Substitutions in a nanobody against an MGMT family protein

The target is an MGMT family protein from Neisseriales.

Target sequence: MVSAATIKEAVYLVVAAIPSGHVMTYGDIAAMAGWPGRARMVGQLLGSLPEDTQLPWWRVVNAGRTISRRGLTGHDDLQRLILVEEGVTFETNHKIPLRYFYRPASVG

Starting nanobody, numbered sequentially like the target and not by an antibody scheme: EVQLVESGGGLVQAGGSLRLSCVASGITIENRHLAWYRQPPGNERDWVATIIGEGTVYADSVKGRFTVSRDNAKNTLYLQMNSLEPEDTATYYCWDYLENIWGQGTLVTVSS

Co-folded model of the target and the binder:
Amino acid sequence: MVSAATIKEAVYLVVAAIPSGHVMTYGDIAAMAGWPGRARMVGQLLGSLPEDTQLPWWRVVNAGRTISRRGLTGHDDLQRLILVEEGVTFETNHKIPLRYFYRPASVG
Amino acid sequence: EVQLVESGGGLVQAGGSLRLSCVASGITIENRHLAWYRQPPGNERDWVATIIGEGTVYADSVKGRFTVSRDNAKNTLYLQMNSLEPEDTATYYCWDYLENIWGQGTLVTVSS
Repeated sequence: MVSAATIKEAVYLVVAAIPSGHVMTYGDIAAMAGWPGRARMVGQLLGSLPEDTQLPWWRVVNAGRTISRRGLTGHDDLQRLILVEEGVTFETNHKIPLRYFYRPASVG
Repeated sequence: EVQLVESGGGLVQAGGSLRLSCVASGITIENRHLAWYRQPPGNERDWVATIIGEGTVYADSVKGRFTVSRDNAKNTLYLQMNSLEPEDTATYYCWDYLENIWGQGTLVTVSS
């Protein structure tokens, strides 16, 4: 049985690898970390990060390609601002265009 | 050699106002990703406000009461705090994202 610490480490490594100006969905991160279908677990792990974290949590978005309000007051506005400053352009329907979605290289 | 130094904290009555300053050295604050955080006594550090370029965003608990701004000529970040409440009592820190540098903090105490 894989420990919670091992799962957490794998998720954090995938998130840390997302380049500036790019995003991944919770589901993509779960699959890349070795736990396909566990998008909710990724959300819970990221929601537990300290406020002063250097992990780029803002680069993680929902499957609808939008920012979700996950238990933090005002952090959706912060996420949007940071992504805009990294060069992400939101569509008028508030979706992030597919060109910003990161596909990690298979040989990393 | 990057330093951030906060000042302007103190004791204030509920409903009052304070302006905090964060003077930067070793970096130029223009367009930079900077933030204010606060740590209430006995609690974890909470995000307050962020400025990146000309964009500003605020935690919901402070929207409409607090304003973050910068003065590029003085290399100084400000936090204008109005309509202060006892729940705003905390040590306030400025933070630079790129260097991951914190100031030493300035204490704000809001009495009822």

All structures and binding outcomes here are computed predictions, and none comes from an experiment.

The first mutant changes Thr50 to Leu in the nanobody's CDR2, and its complex with the target is predicted to be far weaker than that of the starting design, which remains the incumbent. Thr50 rests against Leu78 in a target helix, whereas the mutant cannot be placed reliably. Leucine might seem a natural partner for another leucine, but it is larger than threonine and lacks its hydroxyl, and either difference could matter.

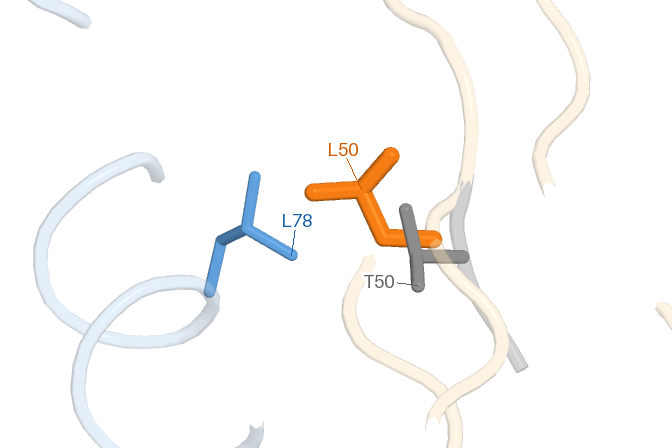
Thr50 to Leu overlaid on the earlier pose beside target Leu78, with the old side chain gray, the new one orange and target residues blue. Throughout, dashed lines are the polar contacts of just the one model drawn; the description keeps to bonds found in a majority of the models.

Against the target, a mutant combining Gly53 to Ile with Gly55 to Lys is predicted to perform far worse than the incumbent. These CDR2 glycines only graze target Glu85 and Leu81, respectively, and no dependable binding mode emerges once they are replaced. Glycine allows backbone turns that other residues strain to adopt, so the loop's shape may suffer, though neither substitution can be blamed alone.

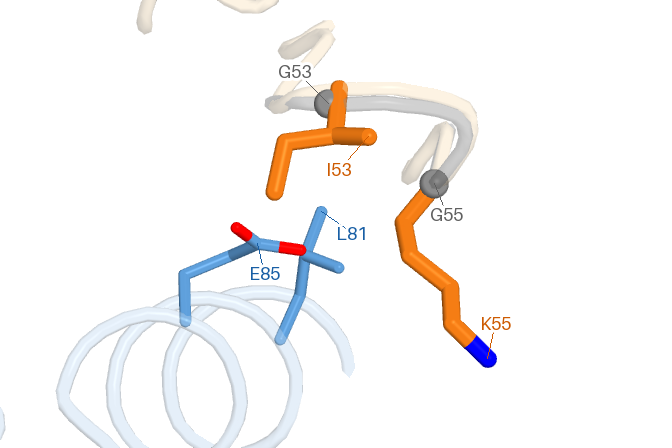
Gly53 to Ile and Gly55 to Lys overlaid on the earlier pose, near target Leu81 and Glu85.

With Thr56 to Met in CDR2 and Tyr97 to Val in CDR3, predicted recognition of the target deteriorates sharply. Thr56 hardly reaches target Leu81, while Tyr97 lies against target Trp58. The mutant's placement is uncertain, so the cost could come from the lost aromatic contact, the longer methionine or both.

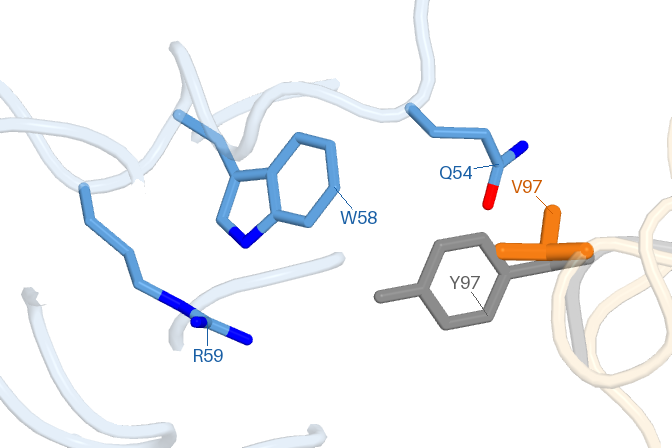
Tyr97 to Val overlaid on the earlier pose, with target Gln54, Trp58 and Arg59.

Changing Val57 to Ala in CDR2 gives a complex predicted to be far tighter, and this mutant becomes the incumbent. Alanine meets the same target residues as valine did: Asp77, Leu78 and Leu81. The contacts therefore do not explain the gain, although a lone methyl group may let the nanobody settle more comfortably against this helix.

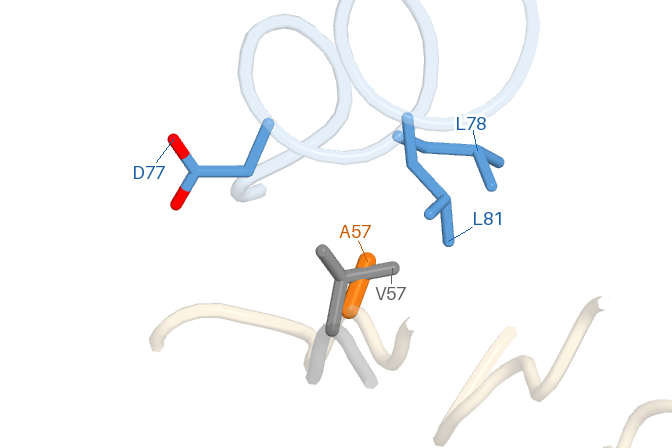
Val57 to Ala, with target Asp77, Leu78 and Leu81.

The Thr56 to Ser mutant is predicted to perform on par with the incumbent, which stays. Serine skims target Leu81 just as threonine does, and elsewhere the nanobody's Asp60 loses contact with target Leu72. Threonine's methyl group seems to contribute little at this edge of the interface.

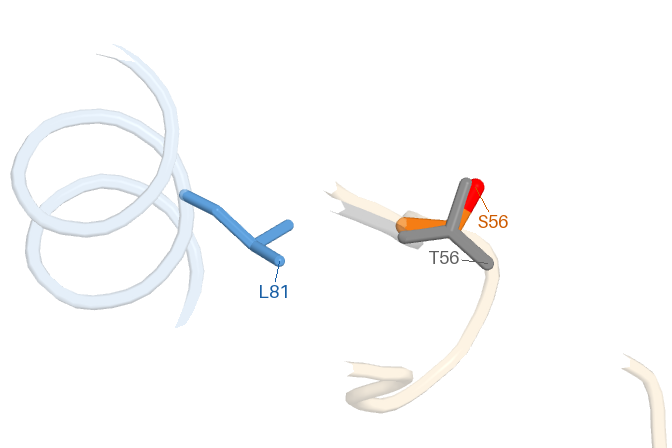
Thr56 to Ser, with target Leu81.

When Gly55 to Asn is paired with Ala59 to Ser, both in CDR2, recognition is expected to deteriorate. Asparagine leans against target Leu81, where glycine only brushed Leu81 and Glu85, and serine gives up alanine's faint contact with target Thr73. Polar groups may be poorly accommodated here, but the two effects cannot be separated.

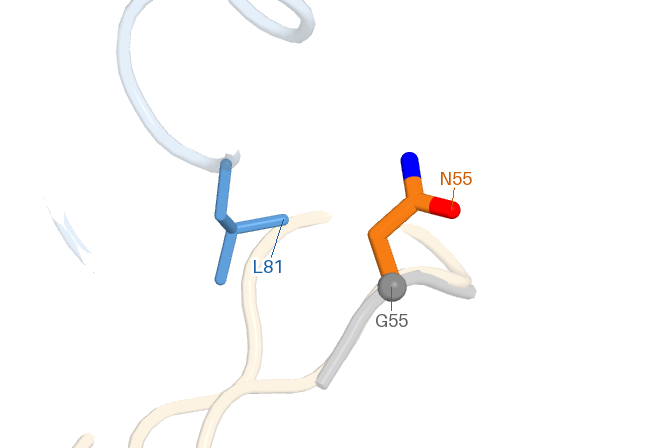
Gly55 to Asn, with target Leu81.

The Gly55 to Asp mutant is predicted to bind far less tightly than the incumbent. Glycine's light contacts with target Leu81 and Glu85 give way to a complex that cannot be modelled with confidence. A carboxylate is an awkward neighbor for a hydrophobic leucine and an acidic glutamate, and the loop may also need glycine's backbone freedom.

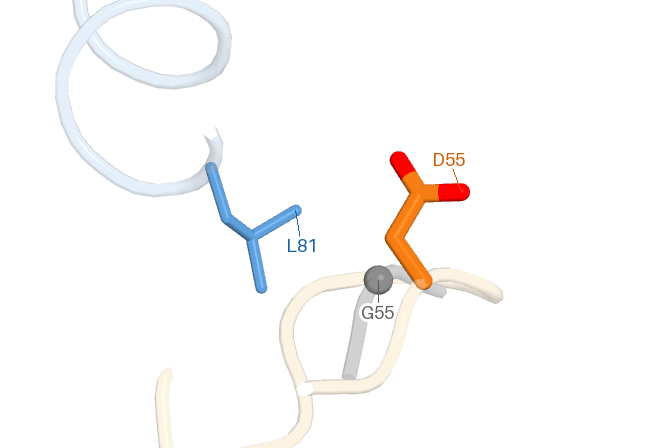
Gly55 to Asp, with target Leu81.

A mutant carrying Ile52 to Leu in CDR2 and Tyr97 to Gln in CDR3 is predicted to perform better, and it takes over as the incumbent. Leucine keeps isoleucine's contacts with target Leu81, Ile82 and Glu85. Glutamine gives up tyrosine's packing against target Gln54 and Trp58, but retains the backbone hydrogen bond to Gln54 and adds a further hydrogen bond to that residue. The nanobody's Trp102 also gains a hydrogen bond to target Asp52. Better polar pairing with this target loop is a plausible cause, though the leucine's different shape could contribute too.

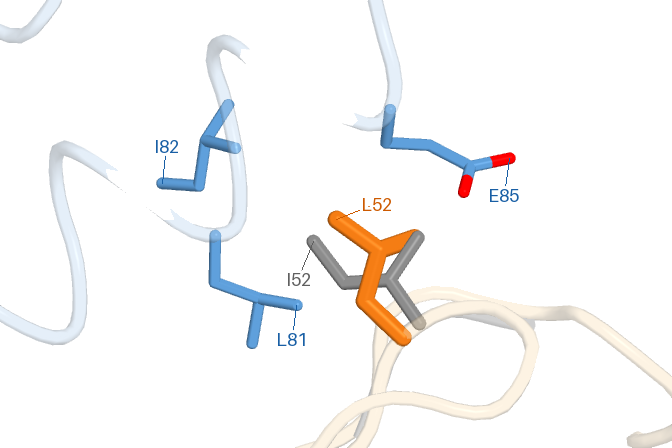
Ile52 to Leu, with target Leu81, Ile82 and Glu85.

With Gly55 to Tyr, predicted recognition falls far below the incumbent's. Glycine just reaches target Leu81, and the tyrosine mutant finds no convincing position on the target. Since an uncharged ring fails as aspartate does, limited room or loop geometry is a likelier common explanation than charge.

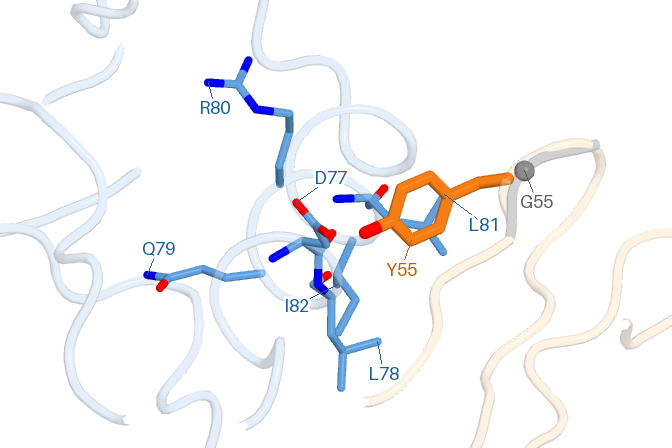
Gly55 to Tyr overlaid on the earlier pose, with target residues Asp77 through Ile82.

Combining Gly55 to Val with Gln97 to Pro yields a complex predicted to be far weaker than the incumbent's. The modelled arrangement becomes unreliable, leaving no clear counterpart to Gly55's brush with target Leu81 or Gln97's hydrogen bonds to target Gln54. Proline has neither a backbone NH nor a polar side chain, and branched valine suits tight turns poorly, so either could be responsible.

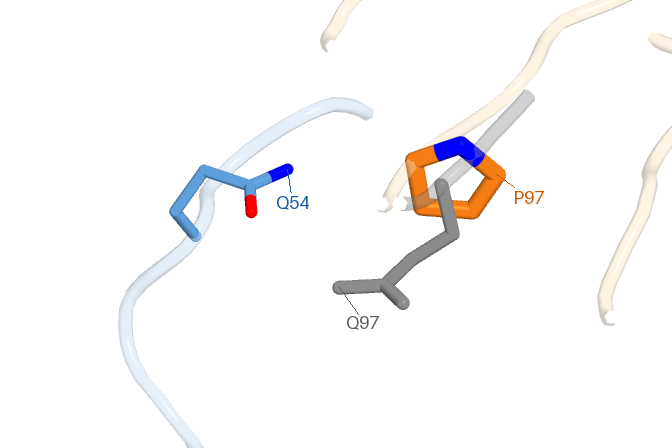
Gln97 to Pro overlaid on the earlier pose, with target Gln54.

The Leu52 to Ala mutant is predicted to perform far worse than the incumbent. Alanine still touches target Leu81 and Glu85 but no longer reaches Ile82. The nanobody's Thr50 picks up contact with Leu81, while target Asp52 loses both its packing against nanobody Trp95 and its hydrogen bond from Trp102. A large hydrophobic side chain at nanobody position 52 appears to fill space against the helix and steady the wider interface.

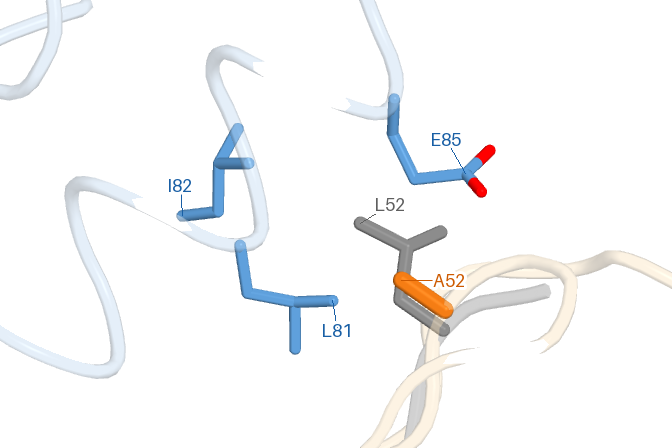
Leu52 to Ala, with target Leu81, Ile82 and Glu85.

Making Thr50 to Ile together with Asn100 to Ser in CDR3 is expected to impair recognition severely. In the incumbent, Thr50 contacts target Leu78 and Asn100 contacts target Gln54, but the mutant has no trustworthy docking. Isoleucine may repeat leucine's problem at position 50, although the shorter serine could also matter.

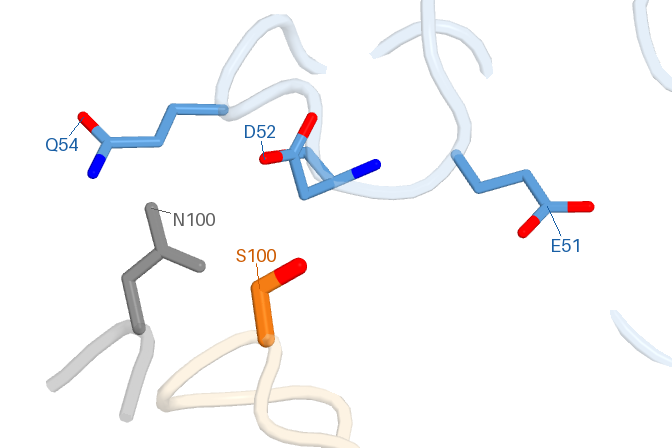
Asn100 to Ser, with target Glu51, Asp52 and Gln54.

The mutant with Gly55 to Asp and Asn100 to His is predicted to bind far less tightly than the incumbent. Its placement is too uncertain to show what becomes of the contacts from Gly55 to target Leu81 and from Asn100 to target Gln54. Aspartate alone was already very damaging, so this says little about histidine.

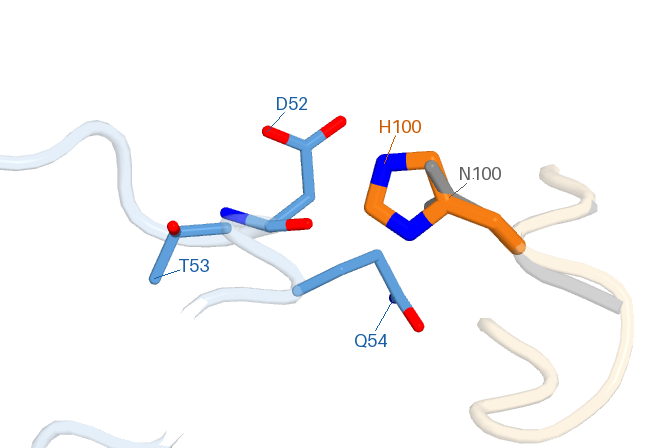
Asn100 to His overlaid on the earlier pose, with target Asp52, Thr53 and Gln54.

The His33 to Trp mutant, altered in CDR1, is predicted to perform better and becomes the incumbent. Histidine lies against target Ile82, and tryptophan keeps that contact while extending to target Trp58. Its larger ring system probably buries more nonpolar surface by bridging the helix and the loop. It also restores a contact with Trp58, which position 97 gave up when it became glutamine.

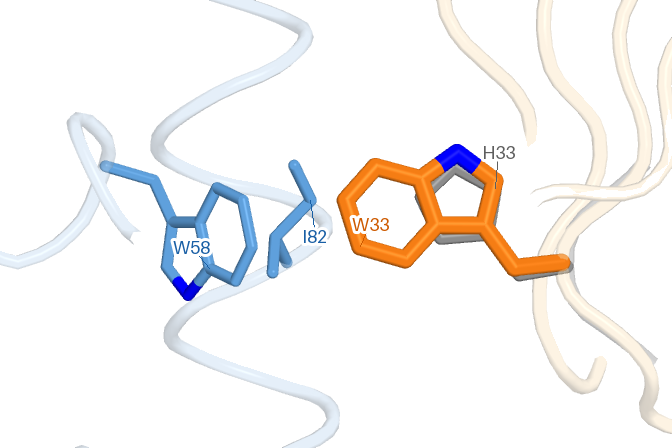
His33 to Trp, with target Trp58 and Ile82.

With Ala59 to His, predicted recognition continues essentially unaltered, and the incumbent is kept. Histidine makes fuller contact with target Thr73 than alanine's glancing one. The position evidently has room for a ring, but extra contact need not bring a net gain.

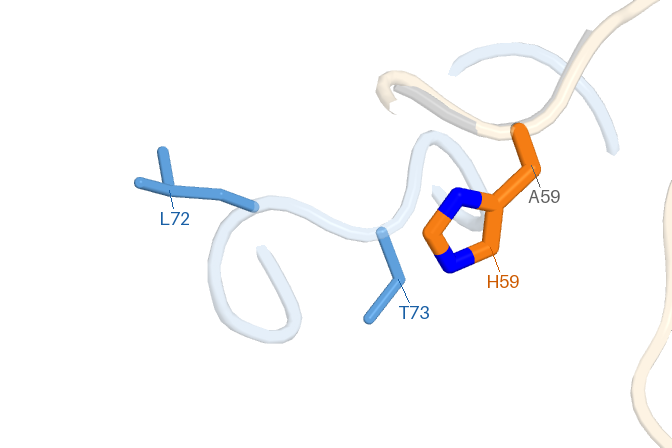
Ala59 to His, with target Leu72 and Thr73.

Gly55 to Asp, now made in the Trp33 background, gives a complex predicted to be far weaker than the incumbent's. Glycine sits at the fringe of target Leu81, and with aspartate the binding mode is again unresolved. Gains elsewhere do not rescue the substitution, which suggests a local requirement for glycine.

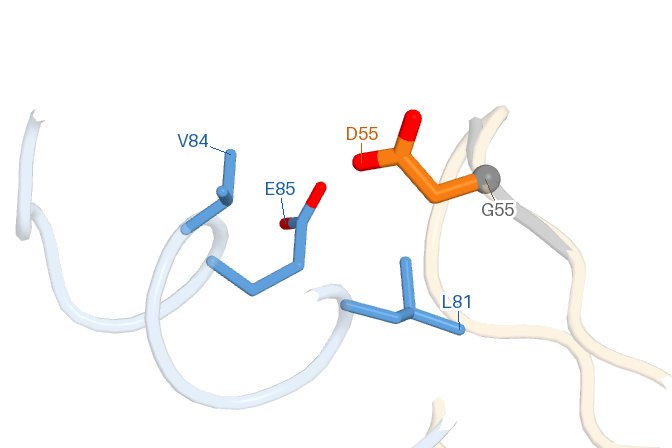
Gly55 to Asp overlaid on the earlier pose, with target Leu81, Val84 and Glu85.

The Thr50 to Val mutant is predicted to perform far worse, so the incumbent stands. Valine contacts target Leu78 as threonine does, but the hydrogen bond from nanobody Trp102 to target Asp52 disappears. Because valine is nearly the same size and shape as threonine, bulk alone cannot explain the losses at this position. The hydroxyl, missing from leucine and isoleucine too, may be what matters, although it shows no hydrogen bond to the target.

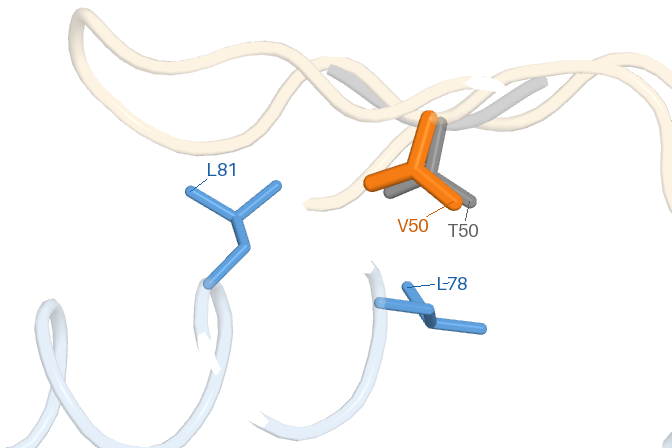
Thr50 to Val, with target Leu78 and Leu81.

The best design overall carries His33 to Trp, Ile52 to Leu, Val57 to Ala and Tyr97 to Gln. It is predicted to bind far better than the starting nanobody, with a confidently modelled interface.

Final sequence: EVQLVESGGGLVQAGGSLRLSCVASGITIENRWLAWYRQPPGNERDWVATILGEGTAYADSVKGRFTVSRDNAKNTLYLQMNSLEPEDTATYYCWDQLENIWGQGTLVTVSS

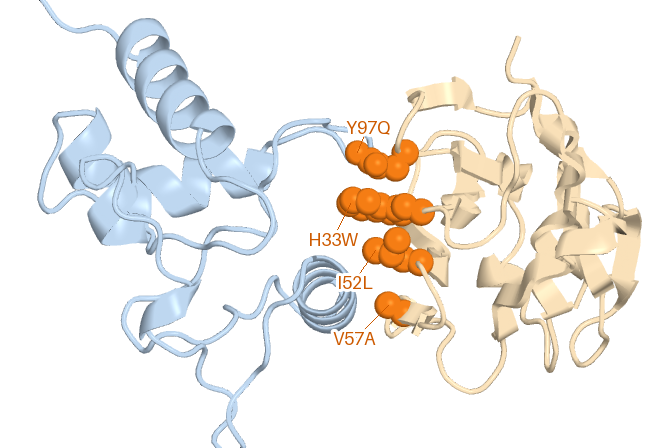
The whole final complex, with the target pale blue, the nanobody pale orange and the side chains that differ from the start as orange spheres.

Along the target helix bearing Leu78, Leu81 and Ile82, the predictions favor side chains of carefully matched size. The nanobody does best with a large aliphatic residue at 52, a small alanine at 57, threonine at 50, and tryptophan at 33 spanning target Ile82 and Trp58. On the target's loop from Glu51 to Gln54, they favor hydrogen-bonding partners: nanobody Gln97, which gained only in company with Leu52, bonds to Gln54, and Trp102 bonds to Asp52, with Trp95 and Asn100 packed against the same loop.

Framework residues complete the modelled interface, though none was varied. Nanobody Tyr37 hydrogen-bonds to the backbone of target Glu51, and Trp47 covers target Gly74, His75 and Leu78. Nanobody Asp60 forms a backbone hydrogen bond with target Thr73 and lies near the like-charged target Asp77, which makes a salt bridge with nanobody Lys63.

The predictions argue against replacing the nanobody's Gly55 despite its slight contact, against swapping Thr50 for a purely hydrophobic residue, and against shrinking Leu52 to alanine. Serine at 56 and histidine at 59 are tolerated, with no predicted benefit.